Client: The target is the sulfur carrier protein ThiS from Bacillota: MLKVNGKDRMFTAGKTVMDLLREMKYPAERVAVERNGDIVPKRCFSEVCLEDGDTIEVVSFVGGG

The starting design is an 85-residue minibinder: PSARERREREMAREVRKYSREFRRLRRQGKAGGIFDQAKEGINLDDDNLVIFDRLMAKLKNTTDEEIRIEVLAGFFWLANQLGVQ

A model of the two together, with the target as the first chain:
């Protein structure tokens, strides 16, 4: 199980932070992600794999045009 | 160092400070879910220093705690952009 924004979520091996953002329908360029207390840089979203027991915080910052 | 390099070092320091404050508030349950800043006049496609300057200005000009927390979320986003812990 993952904990995402304080809620339990199914863990699936092989998924990345980017995959999680797509499932949650977040535009990756407008979010910030912390994994287990560490910031995940945007350039690493597709490289960082989720692991069982991870705690993920996702915060959206949507700027006006 | 150039003026831009000095500005970028300042940005990194302040972004680290305020993103850590935001993350602390989230751990305490004082900063909720998704923050929509669409009405705040910040364009995420701008240069990071431009975004930083606007966030700093908002931080200095707000007395509303909910708005302040939204500004801190902006610093957290910028920390992700810069790779700052």
């Amino acid at each position: 199980m993952l904990k995402v924004n304080g809620k339990d979520r199914m863990f699936t091996a092989g998924k990345t932070v980017m995959d999680l953002l797509r499932e949650m329908k977040y535009p990756a360029e407008r979010v910030a992600v912390e994994r287990n207390g560490d910031i995940v840089p945007k350039r690493c979203f597709s490289e960082v794999c989720l692991e069982d027991g991870d705690t993920i915080e996702v915060v959206s910052f949507v700027g006006g045009g | 160092p150039s003026a831009r390099e000095r500005r970028e070092r300042e940005m990194a320091r302040e972004v680290r400070k305020y993103s850590r404050e935001f993350r602390r508030l989230r751990r305490q349950g004082k900063a909720g879910g998704i923050f929509d800043q669409a009405k705040e006049g910040i364009n995420l496609d701008d240069d990071n220093l431009v975004i930083f300057d606007r966030l700093m200005a908002k931080l200095k000009n707000t007395t509303d705690e909910e708005i302040r927390i939204e500004v801190l979320a902006g610093f957290f986003w910028l920390a992700n952009q810069l790779g700052v812990q």

Where does it sit?

Consultant: It covers the target's strand residues V31 to E34 and E57 to V62, along with nearby I39 and K42. The binder's first and third helices supply side chains, while its short strand pairs with the backbone of target S60. All structures and binding outcomes here are computed, not measured.

Client: Binder A73, in the third helix, grazes target V59 and F61. Does A73L strengthen the binder's hold?

Consultant: No, predicted binding stays roughly where it is. Leucine packs against both residues, but binder F35 loses its backbone hydrogen bond to target S60, perhaps cancelling any gain. The start remains the working design.

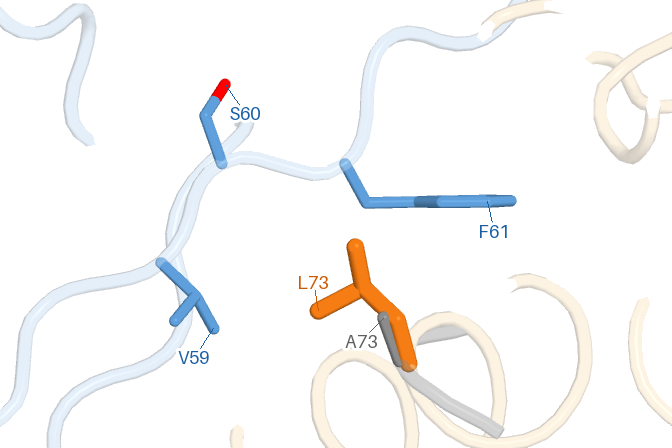
A73L beside target V59, S60 and F61, with the old side chain gray, the new one orange and target residues blue. Dashes in these pictures mark polar contacts in a single prediction; only those that persist from model to model count as bonds in the text.

Client: Binder R26 contacts target N5, E57 and V59, binder G74 brushes F61, and binder N80 meets A32, V33, I39 and K42. Is binding stronger or weaker with R26Y+G74V+N80W?

Consultant: Weaker, by prediction, and no reliable pose emerges. Losing the salt bridge to target E57 or crowding the third helix could be responsible, but the replacements can't be separated.

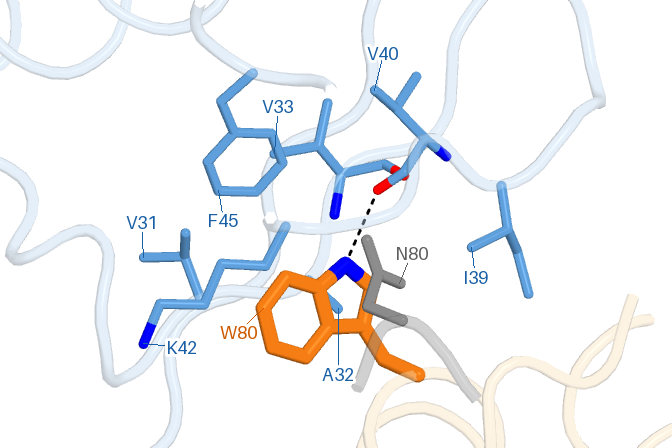
N80W with target A32, V33, I39 and K42.

Client: Binder F22, in the first helix, rests on target V59. If F22Y were made, would binding suffer?

Consultant: No, it is expected to hold steady. Tyrosine keeps that contact, so the added hydroxyl seems to matter little. F22 stays.

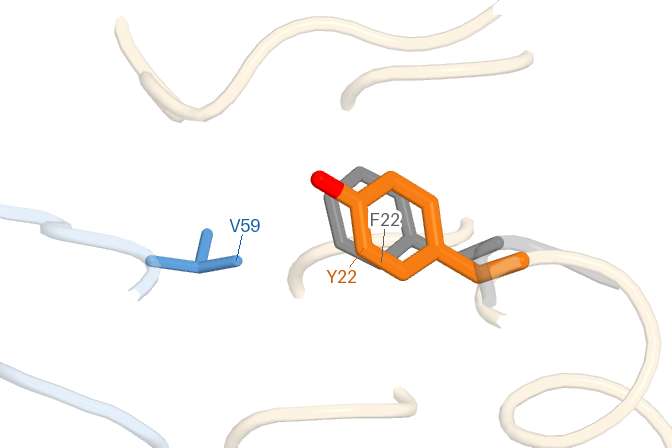
F22Y beside target V59.

Client: Binder W77, in the third helix, lies against target R30, V31, A32 and F61 and hydrogen-bonds to the E29 backbone. Does W77D improve binding, or is it a liability?

Consultant: It's a predicted liability, leaving the binder's placement uncertain. A small, charged aspartate probably can't replace a broad ring that both covers nonpolar surface and donates a hydrogen bond.

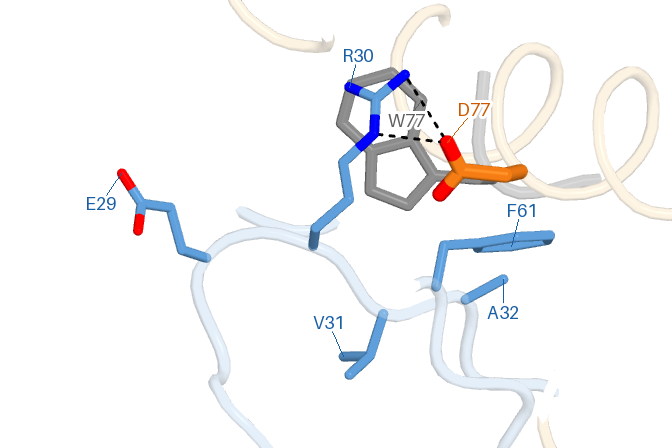
W77D with target E29 to A32 and F61.

Client: Next door, binder F76 sits on target A32, E34, I39 and V59. Does F76G disrupt the association?

Consultant: Yes, the modelled association is disrupted, with no dependable pose. Glycine likely leaves this largely hydrophobic patch uncovered and may also loosen the helix.

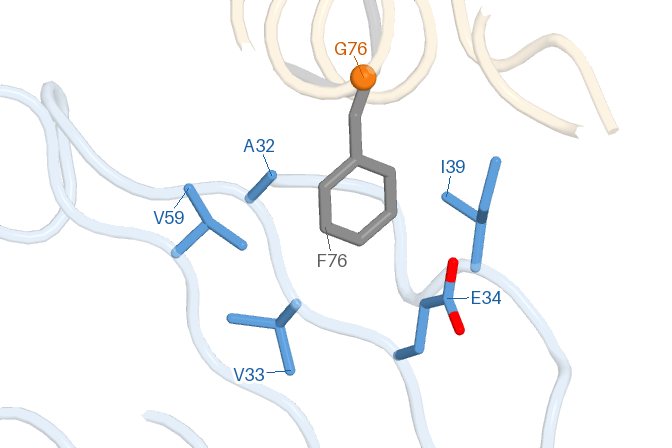
F76G with target A32, E34, I39 and V59.

Client: Binder R27, in the first helix, has no lasting target contact. Does R27Y strengthen the hold?

Consultant: No, predicted binding gets weaker, and the binder can't be placed with confidence. The contacts don't explain this one.

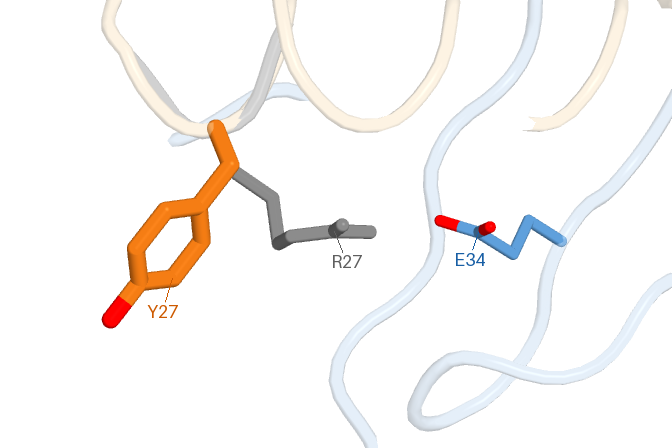
R27Y with target E34.

Client: Binder E40, in a loop, also lacks a steady contact. Which word fits binding with E40I, stronger or weaker?

Consultant: Stronger, by a large predicted margin, and E40I enters the working design. Isoleucine packs against target F61. Binder F35 now reaches that ring too and pairs with the target's V62 backbone, while binder Q37 hydrogen-bonds to the G63 backbone. Binder W77 loses its bond to target E29. Exchanging a charge for a hydrophobic group plausibly helps settle the loop and extend the strand pairing.

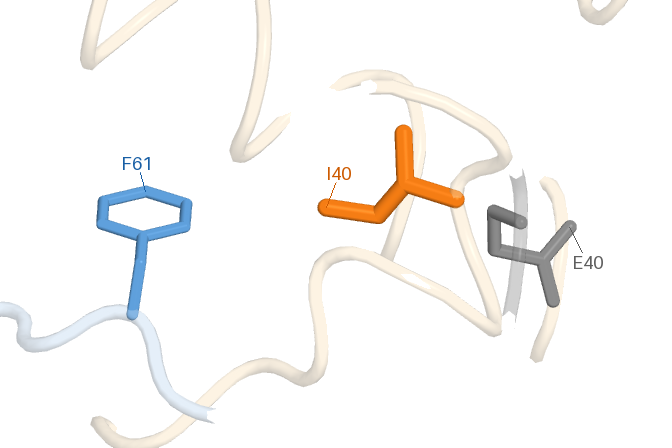
E40I beside target F61, with the old binder laid onto the new pose.

Client: Binder I34, in the strand, now touches target V62. Would binding suffer with I34F?

Consultant: Yes, it is predicted to suffer. The ring lies against target Y26 and S60 instead of V62. A smaller, beta-branched side chain may suit this strand position better.

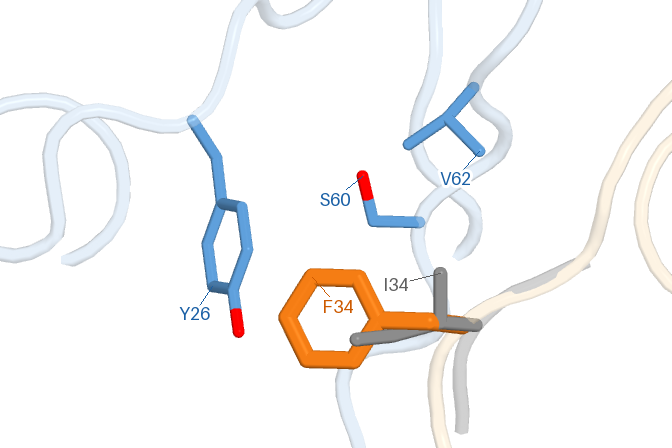
I34F with target Y26, S60 and V62.

Client: Just before the strand, binder G33 makes a backbone hydrogen bond with target S60. Is G33E an improvement or a liability?

Consultant: It improves computed binding and joins the working design. Glutamate keeps the backbone bond, and both packs against and hydrogen-bonds to target N5. That added polar reach may explain the gain, although binder R26 gives up target N5 and V59, and binder I40 slips off target F61.

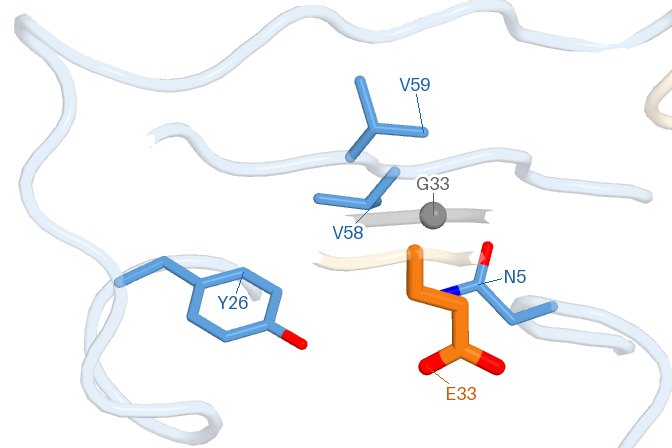
G33E with target N5, Y26, V58 and V59.

Client: Binder D36, in the strand, only skims target F61, V62 and G63. Does D36P disrupt the association?

Consultant: Yes, in the prediction it does. Proline packs against target V62, but binder Q37 loses its packing with target F61 and G64. Proline's constrained backbone probably fits the strand poorly and shifts its neighbour.

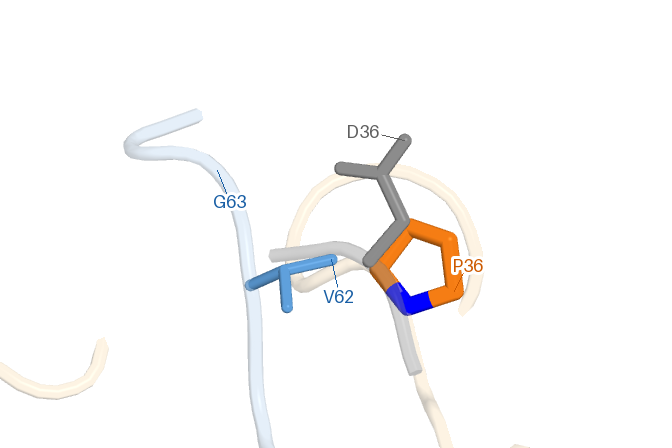
D36P beside target V62 and G63.

Client: Binder R26 forms a salt bridge with target E57, and binder Q81 grazes K42. Binder F35 covers target V59 and F61 and pairs with the S60 and V62 backbones. Does R26K+F35M+Q81D strengthen the hold?

Consultant: No, modelled binding gets weaker. Lysine keeps the salt bridge and aspartate stays peripheral, but methionine loses target V59 and the V62 bond. Binder Q37 also loses its hydrogen bonds. That suggests the strand needs an aromatic ring at 35, though F35M isn't isolated.

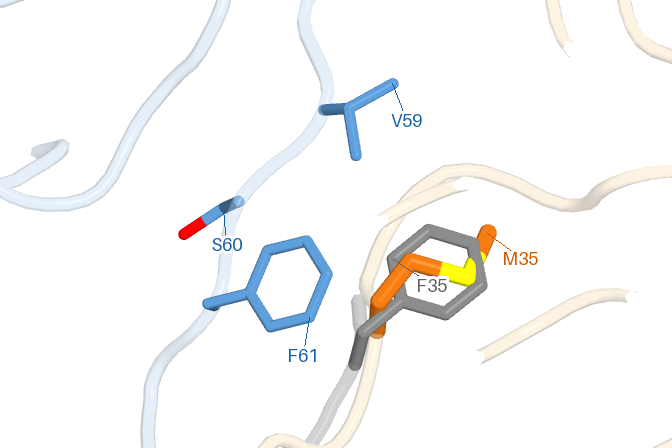
F35M with target V59, S60 and F61.

Client: Binder loop residue Q37 lies along target F61, G63 and G64, hydrogen-bonding to the V62 and G63 backbones. Binder L44 touches target R30 and F61, and binder F22 touches V59. Stronger or weaker with F22Y+Q37M+L44I?

Consultant: Weaker, as computed. Tyrosine still touches target V59, but methionine retains only F61 and isoleucine only R30. Since F22Y alone is about neutral in the starting design, the loop replacements are the likelier cause.

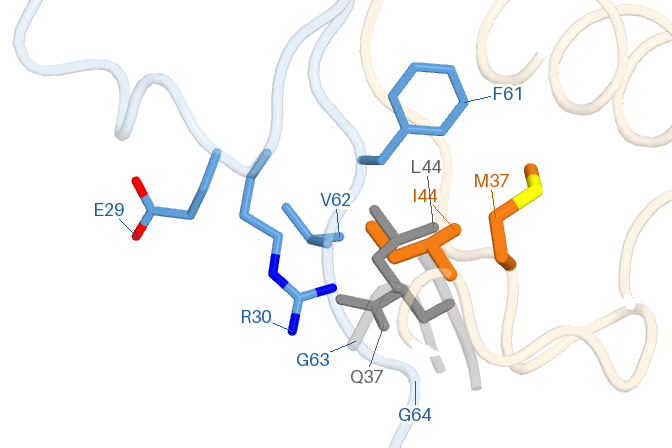
Q37M+L44I with target R30 and F61 to G64.

Client: Take those same contacts for binder Q37 and L44, plus D36's light touch on target F61 to G63. If D36N+Q37D+L44I were made, would binding suffer?

Consultant: Yes, predicted binding would suffer. Asparagine stays marginal, and isoleucine again loses target F61. Aspartate gains a salt bridge to target R30 but drops the V62 and G63 bonds. The new charge pair apparently can't make up for the combined losses.

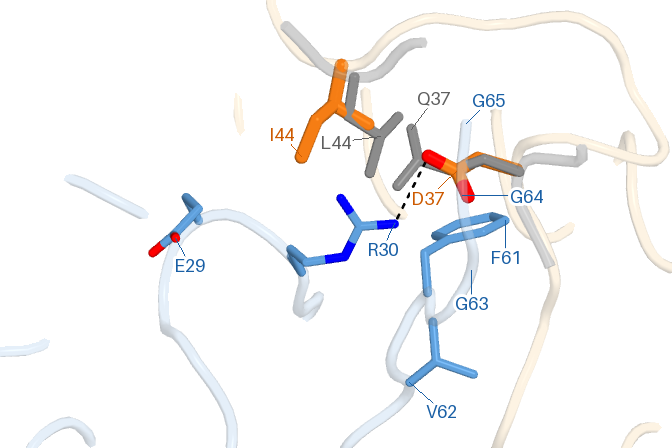
Q37D+L44I with target E29, R30 and F61 to G65.

Client: Binder I34 currently rests against target Y26 and V62. Does I34T improve binding, or is it a liability?

Consultant: Neither; it's predicted to be neutral, so I34 stays. Threonine keeps target V62 and trades Y26 for a hydrogen bond to S60. It is beta-branched like isoleucine, which may be why it is tolerated where phenylalanine isn't.

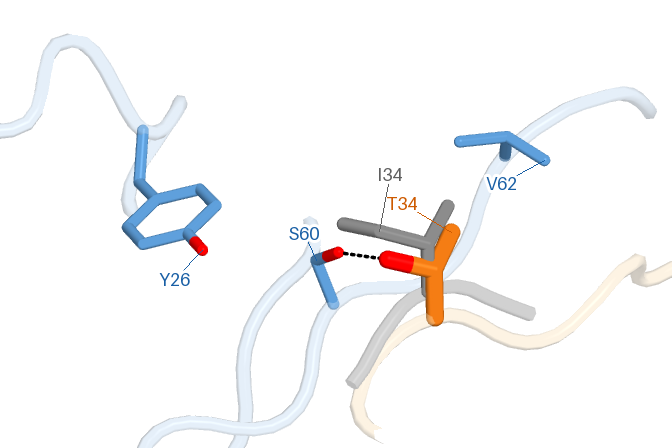
I34T with target Y26, S60 and V62.

Client: Binder F35 runs along target V59 to V62, and binder E70, in the third helix, brushes F61. Binder N80 touches target A32 and bonds to the V33 and K42 backbones. Does F35Y+E70A+N80G disrupt the association?

Consultant: No, the predicted association is promoted, and this becomes the working design. Tyrosine preserves the packing and strand bonds, alanine still brushes target F61, and glycine keeps only the K42 bond. Binder I40 regains target F61. Removing a charge near that ring might help, but the contacts don't single out any replacement.

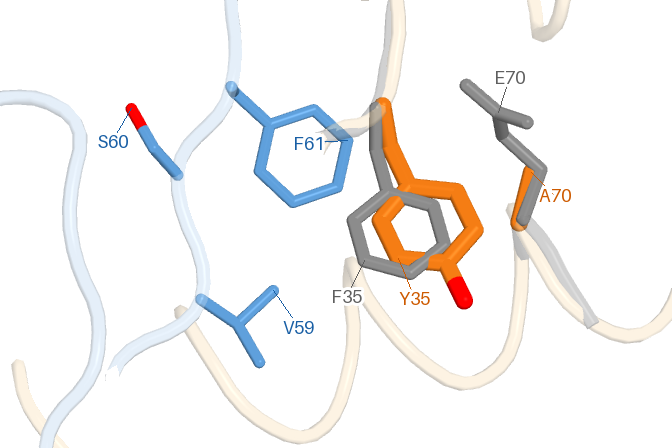
F35Y+E70A with target V59, S60 and F61.

Client: Binder R23, in the first helix, touches target I39 and forms a salt bridge with E34. Binder E33 bonds to target N5 and S60, and binder F76 covers A32, E34, I39 and V59. Does R23Y+E33V+F76V strengthen the hold?

Consultant: No, binding is expected to weaken. Tyrosine packs against target E34, I39 and E57 without a salt bridge. Binder V33 can't hydrogen-bond to target N5, and binder V76 scarcely reaches A32. Any of these losses could matter, and the last echoes F76G.

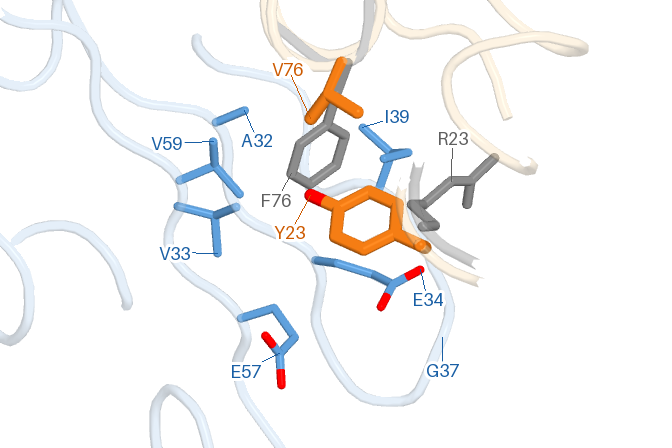
R23Y+F76V with target A32, E34, I39, E57 and V59.

Client: Binder Q37 still follows target F61 to G64. Binder G80 bonds to the backbone of target K42, which binder Q81 grazes. Is Q37S+G80I+Q81W stronger or weaker?

Consultant: Far weaker, by prediction. Serine keeps only the backbone bond with target V62. Isoleucine packs against target A32, V33, I39, P41, K42 and F45, and tryptophan against E29 and K42. Those added contacts may reflect crowding, or may simply fail to offset the loss of glutamine.

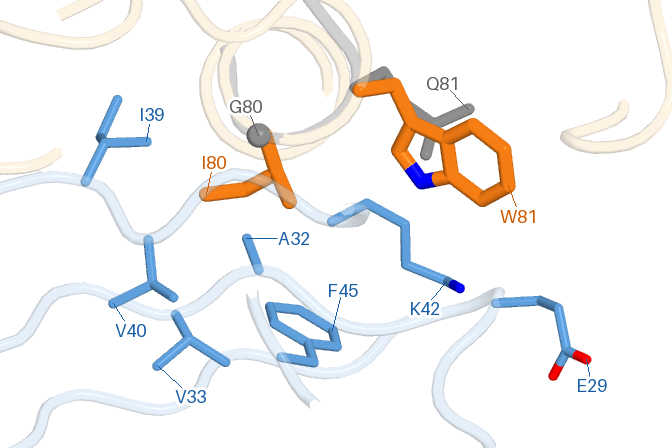
G80I+Q81W with target E29, A32, V33, I39, K42 and F45.

Client: Which design ranks best overall?

Consultant: The one carrying G33E+F35Y+E40I+E70A+N80G, which has a confidently modelled interface and far better predicted binding than the start: PSARERREREMAREVRKYSREFRRLRRQGKAGEIYDQAKIGINLDDDNLVIFDRLMAKLKNTTDEEIRIAVLAGFFWLAGQLGVQ

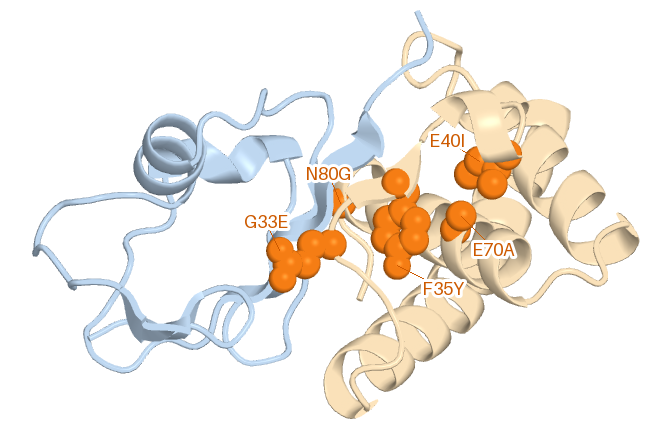
The final complex, with the target pale blue, the binder pale orange and side chains that differ from the start as orange spheres.

Client: So what does this target want from a binder?

Consultant: The predictions favor backbone pairing with target S60 and V62, and hydrophobic cover around target F61. On the binder, that means an aromatic ring at 35, glutamine at 37 to reach the target's glycine tail, leucine at 44 and isoleucine at 40, the largest single gain. Binder position 34 accepts isoleucine or threonine, and glutamate at 33 suits target N5.

On the helices, they favor the large rings of binder F76 and W77 over the patch around target V31, A32, I39 and V59. Positive charges at binder 23 and 26 complement target E34 and E57. The evidence at 23, 26, 35, 37 and 44 comes only from combined replacements, so it is less certain.

The predictions argue against shrinking binder 76 or 77, and against proline at 36, phenylalanine at 34 or tyrosine at 27. More tentatively, they favor keeping position 80 small, even though a bulky residue there can touch more of the target.